# Nanobody recognition of a small cytoplasmic protein

The target is a small cytoplasmic protein, or possibly one domain of it. Its binding site combines helices bearing acidic and hydrophobic side chains with a loop that exposes backbone groups.

Target sequence: MLNKEQIIKLTQVTMPFGKYSGRVLIDLPEEYLLWFERKDGFPKGELGELMALSLAMKIEGLDEVIRPLKYRR

Starting nanobody (VHH): QVQLQESGGGLVQAGGSLRLSCTTSGFTFSIWAYSWFRQAPGEEREFVGAISGRDGSTDYADSVKGRFTISRDNAKNTFYLQMNSLKTEDTAVYYCAKAKGSLGSSSESKYDYWGQGTQVTVSS

This is the structural model for those sequences.
Amino acid sequence: MLNKEQIIKLTQVTMPFGKYSGRVLIDLPEEYLLWFERKDGFPKGELGELMALSLAMKIEGLDEVIRPLKYRR
Amino acid sequence: QVQLQESGGGLVQAGGSLRLSCTTSGFTFSIWAYSWFRQAPGEEREFVGAISGRDGSTDYADSVKGRFTISRDNAKNTFYLQMNSLKTEDTAVYYCAKAKGSLGSSSESKYDYWGQGTQVTVSS
Repeated sequence: MLNKEQIIKLTQVTMPFGKYSGRVLIDLPEEYLLWFERKDGFPKGELGELMALSLAMKIEGLDEVIRPLKYRR
Repeated sequence: QVQLQESGGGLVQAGGSLRLSCTTSGFTFSIWAYSWFRQAPGEEREFVGAISGRDGSTDYADSVKGRFTISRDNAKNTFYLQMNSLKTEDTAVYYCAKAKGSLGSSSESKYDYWGQGTQVTVSS
């Protein structure tokens, strides 16, 4: 079951390093997330969990549904 | 804090069955892959099987195919190893592990958290 707090964080937390540093996690390209997963897996901790969740949402097509949450007041 | 804890190990006669559980906490259970590994005395740790987070697909080492089944219960944050038709060669310490992604792998390097292990002893 998806955690509402984590879903909101996908629209607010930014990537802290790498090719897409500064980009909001839900906006990371699916191909980049797949590459990251296949290379060494996602980082330990909250960042890695949110990256894995972003990929899961994109694979299910749910990223388009939650992306507008970036603009809520 | 992330935790994995195996349970259900013990002594069983050859031909018997045993079910191991791996109870987890401290992370979102449903999105990751999980695996069982085992280590017999004097041996390297070997892959037993894995269950993938995305589609629930399973993969097994050839030595256990058809006898062992991995399943998961997302409501309990737990995954299982059902071991049937046990052989003395299955005697080992069994470890559960959480992957660094949603795809299962036979490579230990793909797993970032491990349980402490549970002993399974199969007597003839």

Numbering is sequential along each chain, with no antibody scheme. All structures and binding effects here are model predictions, and experiments might show something different.

The nanobody meets the target through its three binding loops. CDR1 lies near target Q6 and E49, CDR2 reaches target E37 and I59, and CDR3 follows the target from E37 to K44. Each design is made from the running best, initially the starting nanobody.

## R to L at position 54, S to N at position 102

Binder R54 in CDR2 forms a salt bridge with target E37 and rests against I59, while S102 in CDR3 hydrogen-bonds to the same glutamate. With leucine and asparagine, predicted binding is much weaker. No reliable pose emerges, but disturbing both partners of target E37 is a plausible cause.

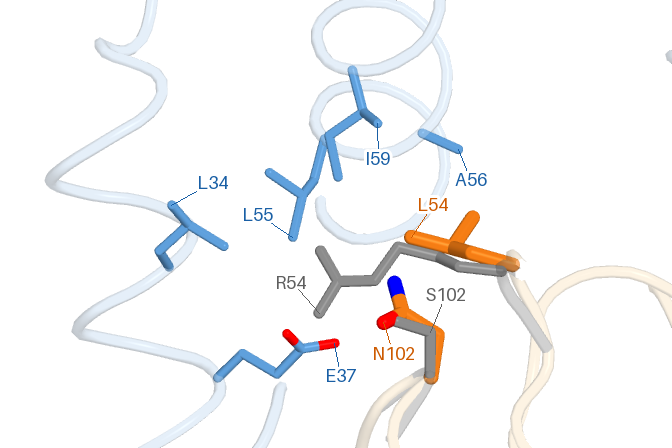
R to L at position 54 and S to N at position 102 near target E37 and I59, with old side chains gray, new ones orange and target residues blue. Here and below, any dashes link polar atoms that lie close in one sampled model; the text follows the consensus of the predictions, so the two can differ.

## R to W at position 54, D to Y at position 112

Aromatic rings replace binder R54, the partner of target E37, and D112 in CDR3, which lies against target K44. The design comes out far behind in the prediction, and its placement is uncertain. Tryptophan offers packing surface but no charge, so the missing salt bridge may matter.

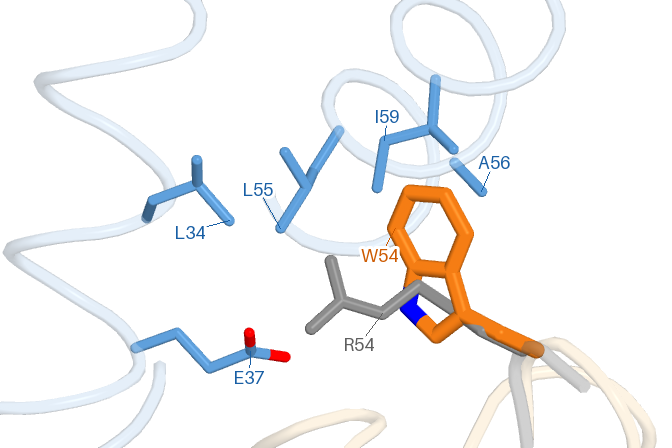
R to W at position 54, near target L34, E37 and I59.

## S to P at position 30, K to S at position 100

Binder S30 in CDR1 grazes target M1. K100 in CDR3 rests on target G41 and shares a backbone hydrogen bond with F42. Predicted affinity decreases sharply, with no dependable pose. Proline may restrict CDR1, or serine may cover too little of the target loop.

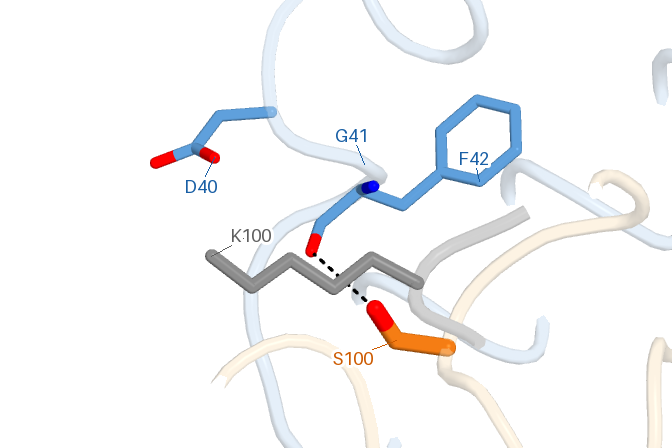
K to S at position 100, beside target D40, G41 and F42.

## F to R at position 27, L to N at position 103

Both binder residues are peripheral: F27 in CDR1 brushes target E49, and L103 in CDR3 brushes target E37. The modelled interface deteriorates severely and has no clear geometry. Such light contacts do not explain the loss, though these hydrophobic residues might support the binder's own loops.

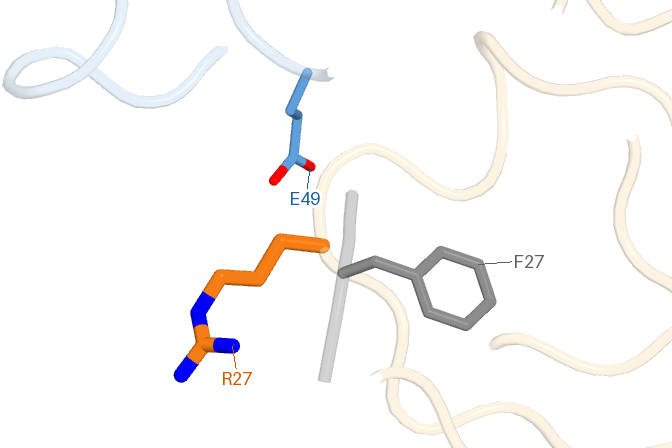
F to R at position 27, with target E49.

## T to I at position 28, A to G at position 33, K to N at position 100

In CDR1, T28 hydrogen-bonds to target Q6 and E49, while A33 has no lasting target contact. Binder K100 lies along target G41 and F42. Predicted binding is stronger, and this design becomes the running best.

Binder I28 packs against target Q6, E49 and L53, keeping the backbone bond to E49. N100 preserves the lysine's contacts and adds a hydrogen bond to the target backbone at D40. Either gain could help, and an indirect effect of glycine cannot be excluded.

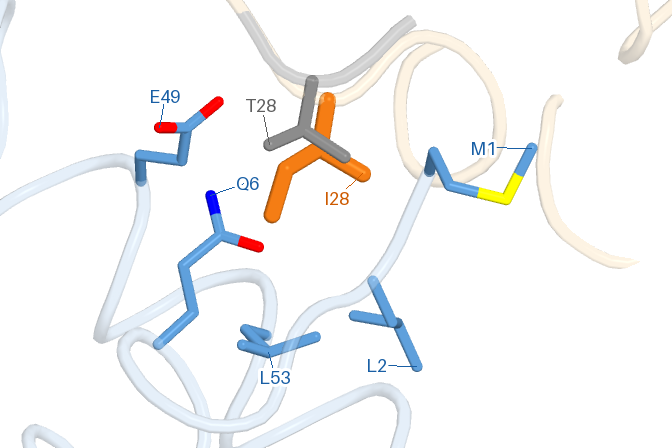
T to I at position 28, among target Q6, E49 and L53.

## S to T at position 102, D to Q at position 112, Y to W at position 113

In CDR3, S102 hydrogen-bonds to target E37, while D112 and Y113 lean on target K44. Predicted affinity decreases greatly.

Binder T102 keeps its bonds and touches target L55, but Q112 now hydrogen-bonds to target E49 and W113 packs against it. The nanobody moves, taking I28 from target Q6 and E49 to E60. Losing that CDR1 anchorage may outweigh the new contacts.

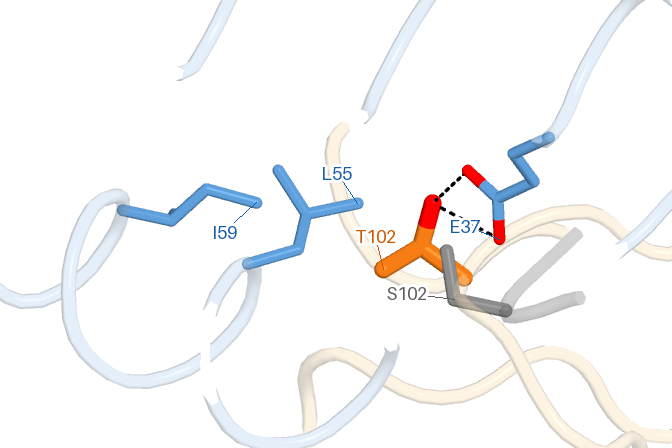
S to T at position 102, near target E37, L55 and I59.

## F to Y at position 27, G to I at position 101

Binder F27 only skims target E49, as G101 in CDR3 does target E37 and F42. In the prediction, this pair falls far behind and yields no trustworthy pose. Isoleucine may crowd a space or backbone turn suited to glycine, although the tyrosine could also contribute.

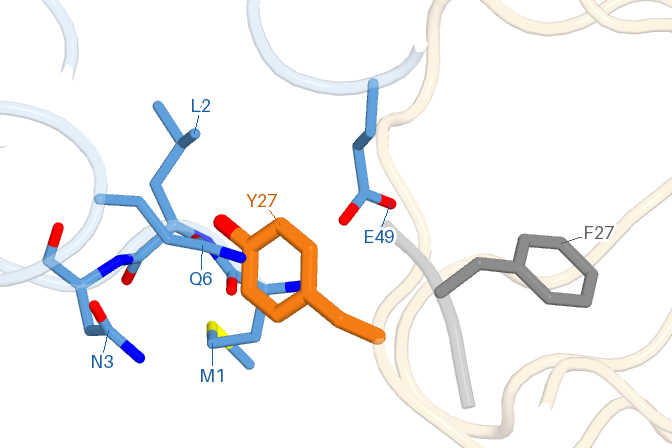
F to Y at position 27, near target N3, Q6 and E49.

## R to M at position 54, N to S at position 100, Y to W at position 113

Binder R54 pairs with target E37, N100 follows target D40 through F42, and Y113 touches target K44. Predicted binding is far weaker, leaving the new contacts unresolved. Methionine is long and flexible like arginine but cannot form its salt bridge, which is one possible cause.

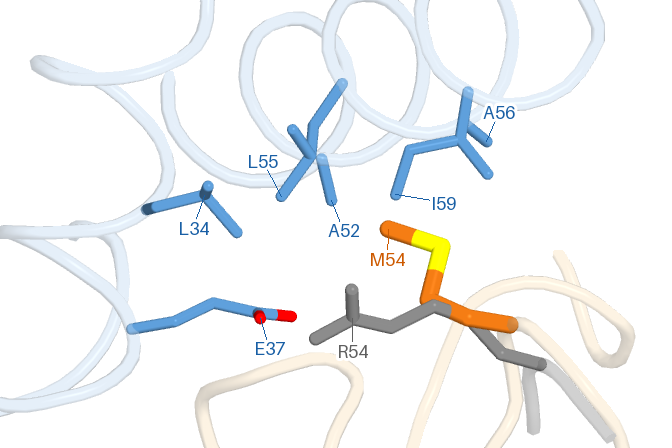
R to M at position 54, near target E37, L55 and I59.

## I to T at position 28, W to Y at position 32

Binder I28, lying against target Q6, E49 and L53, reverts to threonine. W32, also in CDR1, covers target E49 and A52 and becomes tyrosine. The modelled interface improves, and both replacements are carried forward.

The nanobody settles differently. T28 packs against target L2 and L53 and hydrogen-bonds to Q6 and the N3 backbone, while Y32 bonds to target Q6 and the E49 backbone. Binder N100 trades its earlier contacts for a bond to the backbone of target P43. Threonine and tyrosine may work together around target Q6, whose amide can both donate and accept hydrogen bonds.

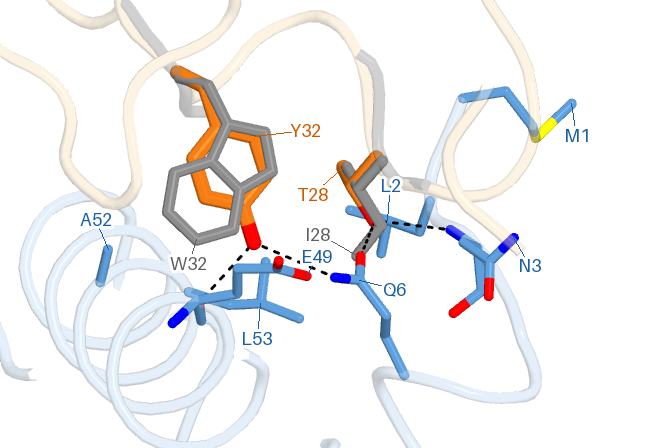
I to T at position 28 and W to Y at position 32, with target L2, N3, Q6, E49 and L53.

## K to A at position 98, D to G at position 112

K98 in CDR3 makes marginal contact with target E49. Binder D112 rests on target K44 and now hydrogen-bonds to the G45 backbone. A large decrease in predicted affinity follows, without a credible pose. Glycine has no side chain to hold the target loop, and alanine may forfeit an attraction to target E49.

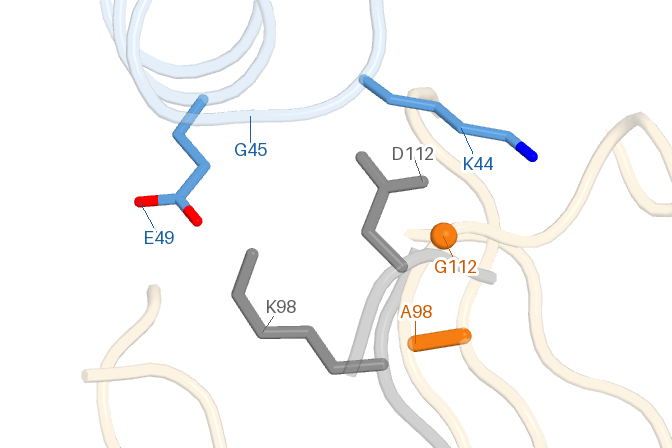
K to A at position 98 and D to G at position 112, near target K44, G45 and E49.

## F to S at position 27, R to Y at position 54, N to H at position 100

Binder F27 grazes target N3 and Q6, R54 pairs with target E37, and N100 bonds to the target P43 backbone. This design comes out far behind in the prediction and cannot be placed reliably. Loss of the arginine's charge is again a suspect, but all three loops change together.

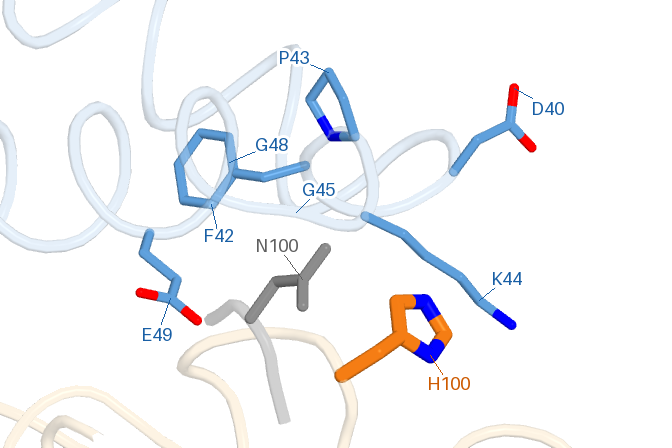
N to H at position 100, beside target F42, P43 and K44.

## N to D at position 100, D to E at position 112, Y to F at position 113

Binder N100 and D112 bond to the target backbone at P43 and G45, and Y113 hydrogen-bonds to target E49. The modelled interface deteriorates greatly, with no settled pose. Aspartate and phenylalanine lack the side-chain hydrogen-bond donors they replace, and extra negative charge near target E49 may add to the cost.

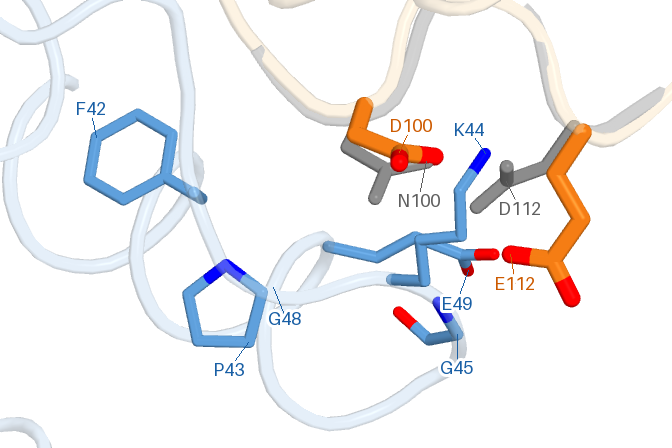
N to D at position 100 and D to E at position 112, near target P43, K44, G45 and E49.

## F to Y at position 27, K to R at position 98, Y to K at position 113

Binder F27 lightly touches target N3 and Q6. K98 just reaches target E49, which Y113 both covers and hydrogen-bonds. Predicted binding becomes much weaker.

In a rearranged complex, binder Y27 lies among target L2, L53, A56, M57, E60 and L62, and R98 forms a salt bridge with target E49. However, K113 hardly reaches that glutamate, and binder T28 loses contacts with target L2, N3 and Q6. Attractive new contacts apparently fail to repay those displaced.

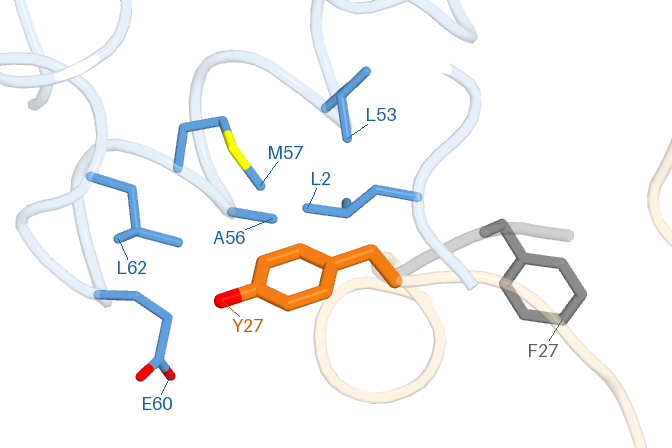
F to Y at position 27, among target L2, L53, M57 and L62.

## D to E at position 112

Binder D112, which touches target K44 and bonds to the G45 backbone, is lengthened by one methylene group. Predicted affinity increases, making this the running best.

E112 keeps those contacts despite lying near the like charge of target E49. Extra reach may ease the geometry, though the contacts alone do not explain the gain. The earlier loss involving E112 therefore probably arose from its companions, D100 and F113, or from the combination.

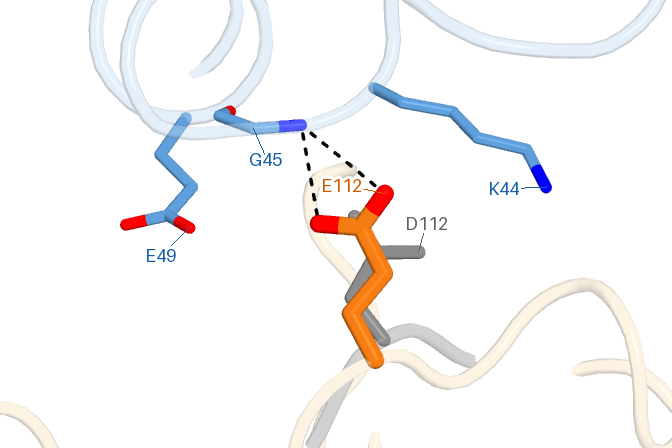
D to E at position 112, beside target K44, G45 and E49.

## T to F at position 28, R to S at position 54

Binder T28 fits among target L2, N3, Q6 and L53, while R54 engages target E37 and I59. The prediction puts this design far behind, with its orientation in doubt. Phenylalanine lacks the hydroxyl and serine lacks the charge, so both anchors may suffer.

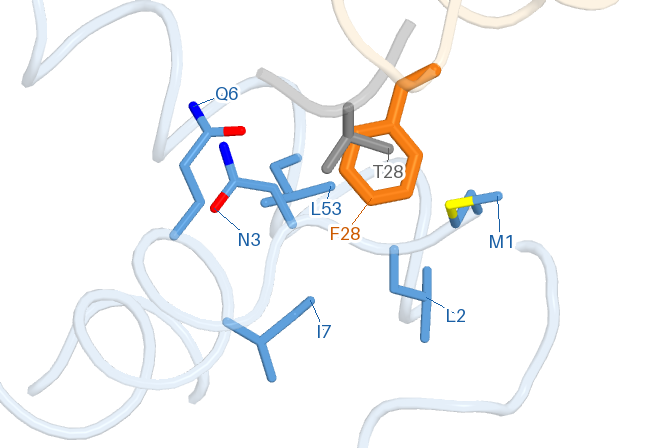
T to F at position 28, near target L2, N3, Q6 and L53.

## N to R at position 100, E to Y at position 112

Binder N100 and E112 hold the target loop from P43 to G45. With arginine and tyrosine, the modelled interface deteriorates sharply. No firm pose is available, but these larger side chains may fit poorly so close to the target backbone.

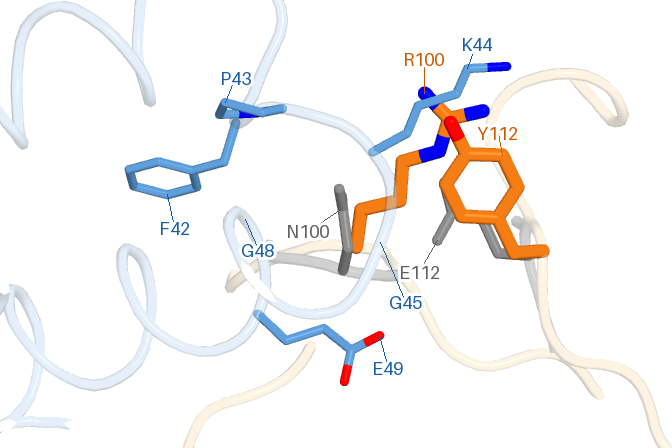
N to R at position 100 and E to Y at position 112, along target P43, K44 and G45.

## S to E at position 109

S109 in CDR3 sits at the rim, scarcely touching target K44. Predicted binding is essentially unchanged, so the running best keeps serine. Binder E109 hydrogen-bonds to target K44 through its own backbone, with no salt bridge, which suggests that the added charge contributes little.

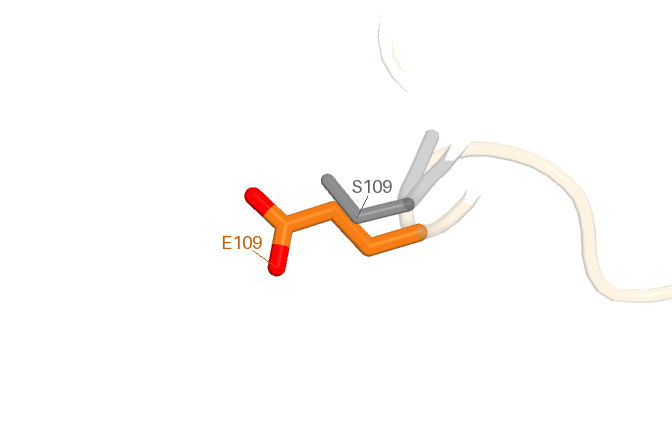
S to E at position 109, with no target residue close enough to be drawn.

## T to S at position 28, N to L at position 100

Binder T28 combines hydrogen bonds with packing against target L2 and L53, and N100 bonds to the target P43 backbone. Predicted affinity decreases steeply, and the pose is unreliable. Serine lacks threonine's methyl group and leucine lacks asparagine's amide, so either could be responsible.

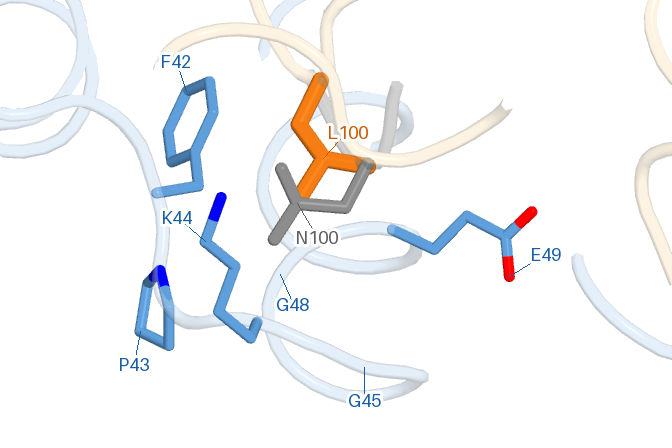
N to L at position 100, near target F42, P43 and K44.

## T to Y at position 28

Tyrosine replaces binder T28, which nestles against target L2 and L53 and bonds to N3 and Q6. Predicted binding is far weaker, with no convincing pose. Both residues carry a hydroxyl, so the likely problem is the ring, which adds bulk and holds that group much farther from the backbone.

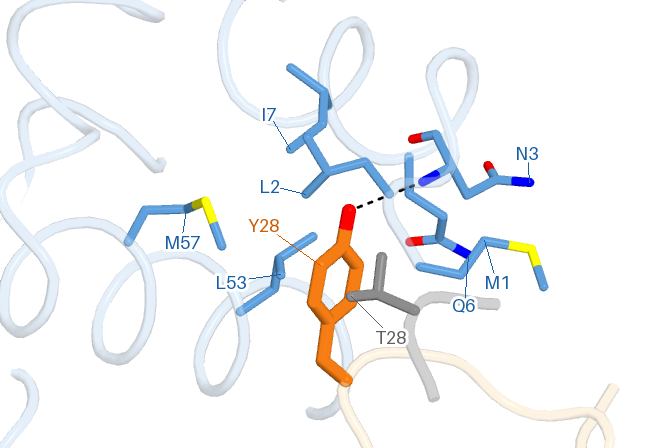
T to Y at position 28, among target L2, Q6, I7, L53 and M57.

## The overall best design

The best design carries W to Y at position 32, A to G at position 33, K to N at position 100 and D to E at position 112. Its predicted binding is much stronger than that of the starting nanobody, and its interface is modelled with confidence.

Final sequence: QVQLQESGGGLVQAGGSLRLSCTTSGFTFSIYGYSWFRQAPGEEREFVGAISGRDGSTDYADSVKGRFTISRDNAKNTFYLQMNSLKTEDTAVYYCAKANGSLGSSSESKYEYWGQGTQVTVSS

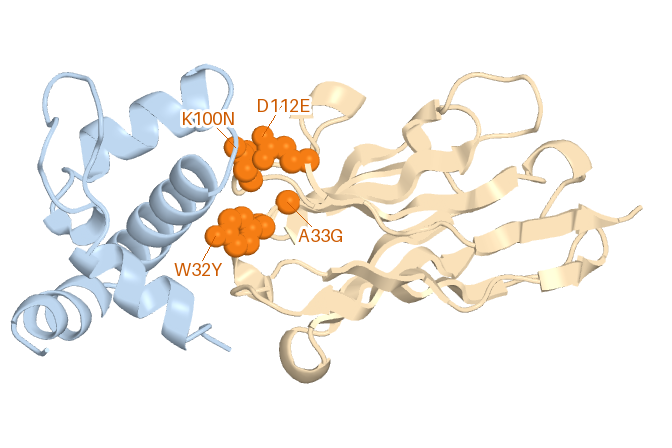
The final complex, with the target pale blue, the binder pale orange and side chains that differ from the start as orange spheres.

## What this target wants from a binder

In CDR1, the predictions favor a compact, branched residue at position 28, against target L2, Q6 and L53. Isoleucine is accommodated alongside W32, but threonine paired with Y32 does better, with both hydrogen-bonding to target Q6. Binder I31 supplies hydrophobic cover for target A52, L53 and A56.

At target E37, the favored arrangement is a positive charge from R54, a hydrogen bond from S102 and packing from L103. Every design lacking R54 falls far behind in the prediction, although none changes it alone.

Along the target loop, the predictions favor polar side chains that reach the backbone: N100 for target P43, E112 for target G45, and K110 for target D40, with which it also forms a salt bridge. The preference for glutamate over aspartate at position 112 is the only gain traced to a single replacement. Nearby, binder Y113 offers a ring and a hydroxyl to target E49.

The predictions argue most directly against a large aromatic residue at position 28. Combined replacements also suggest avoiding a neutral residue at position 54, bulky rings at 112, and the loss of F27, the N100 amide or Y113. Designs that gain contacts while pulling CDR1 from its place beside target Q6 come out far behind in the prediction.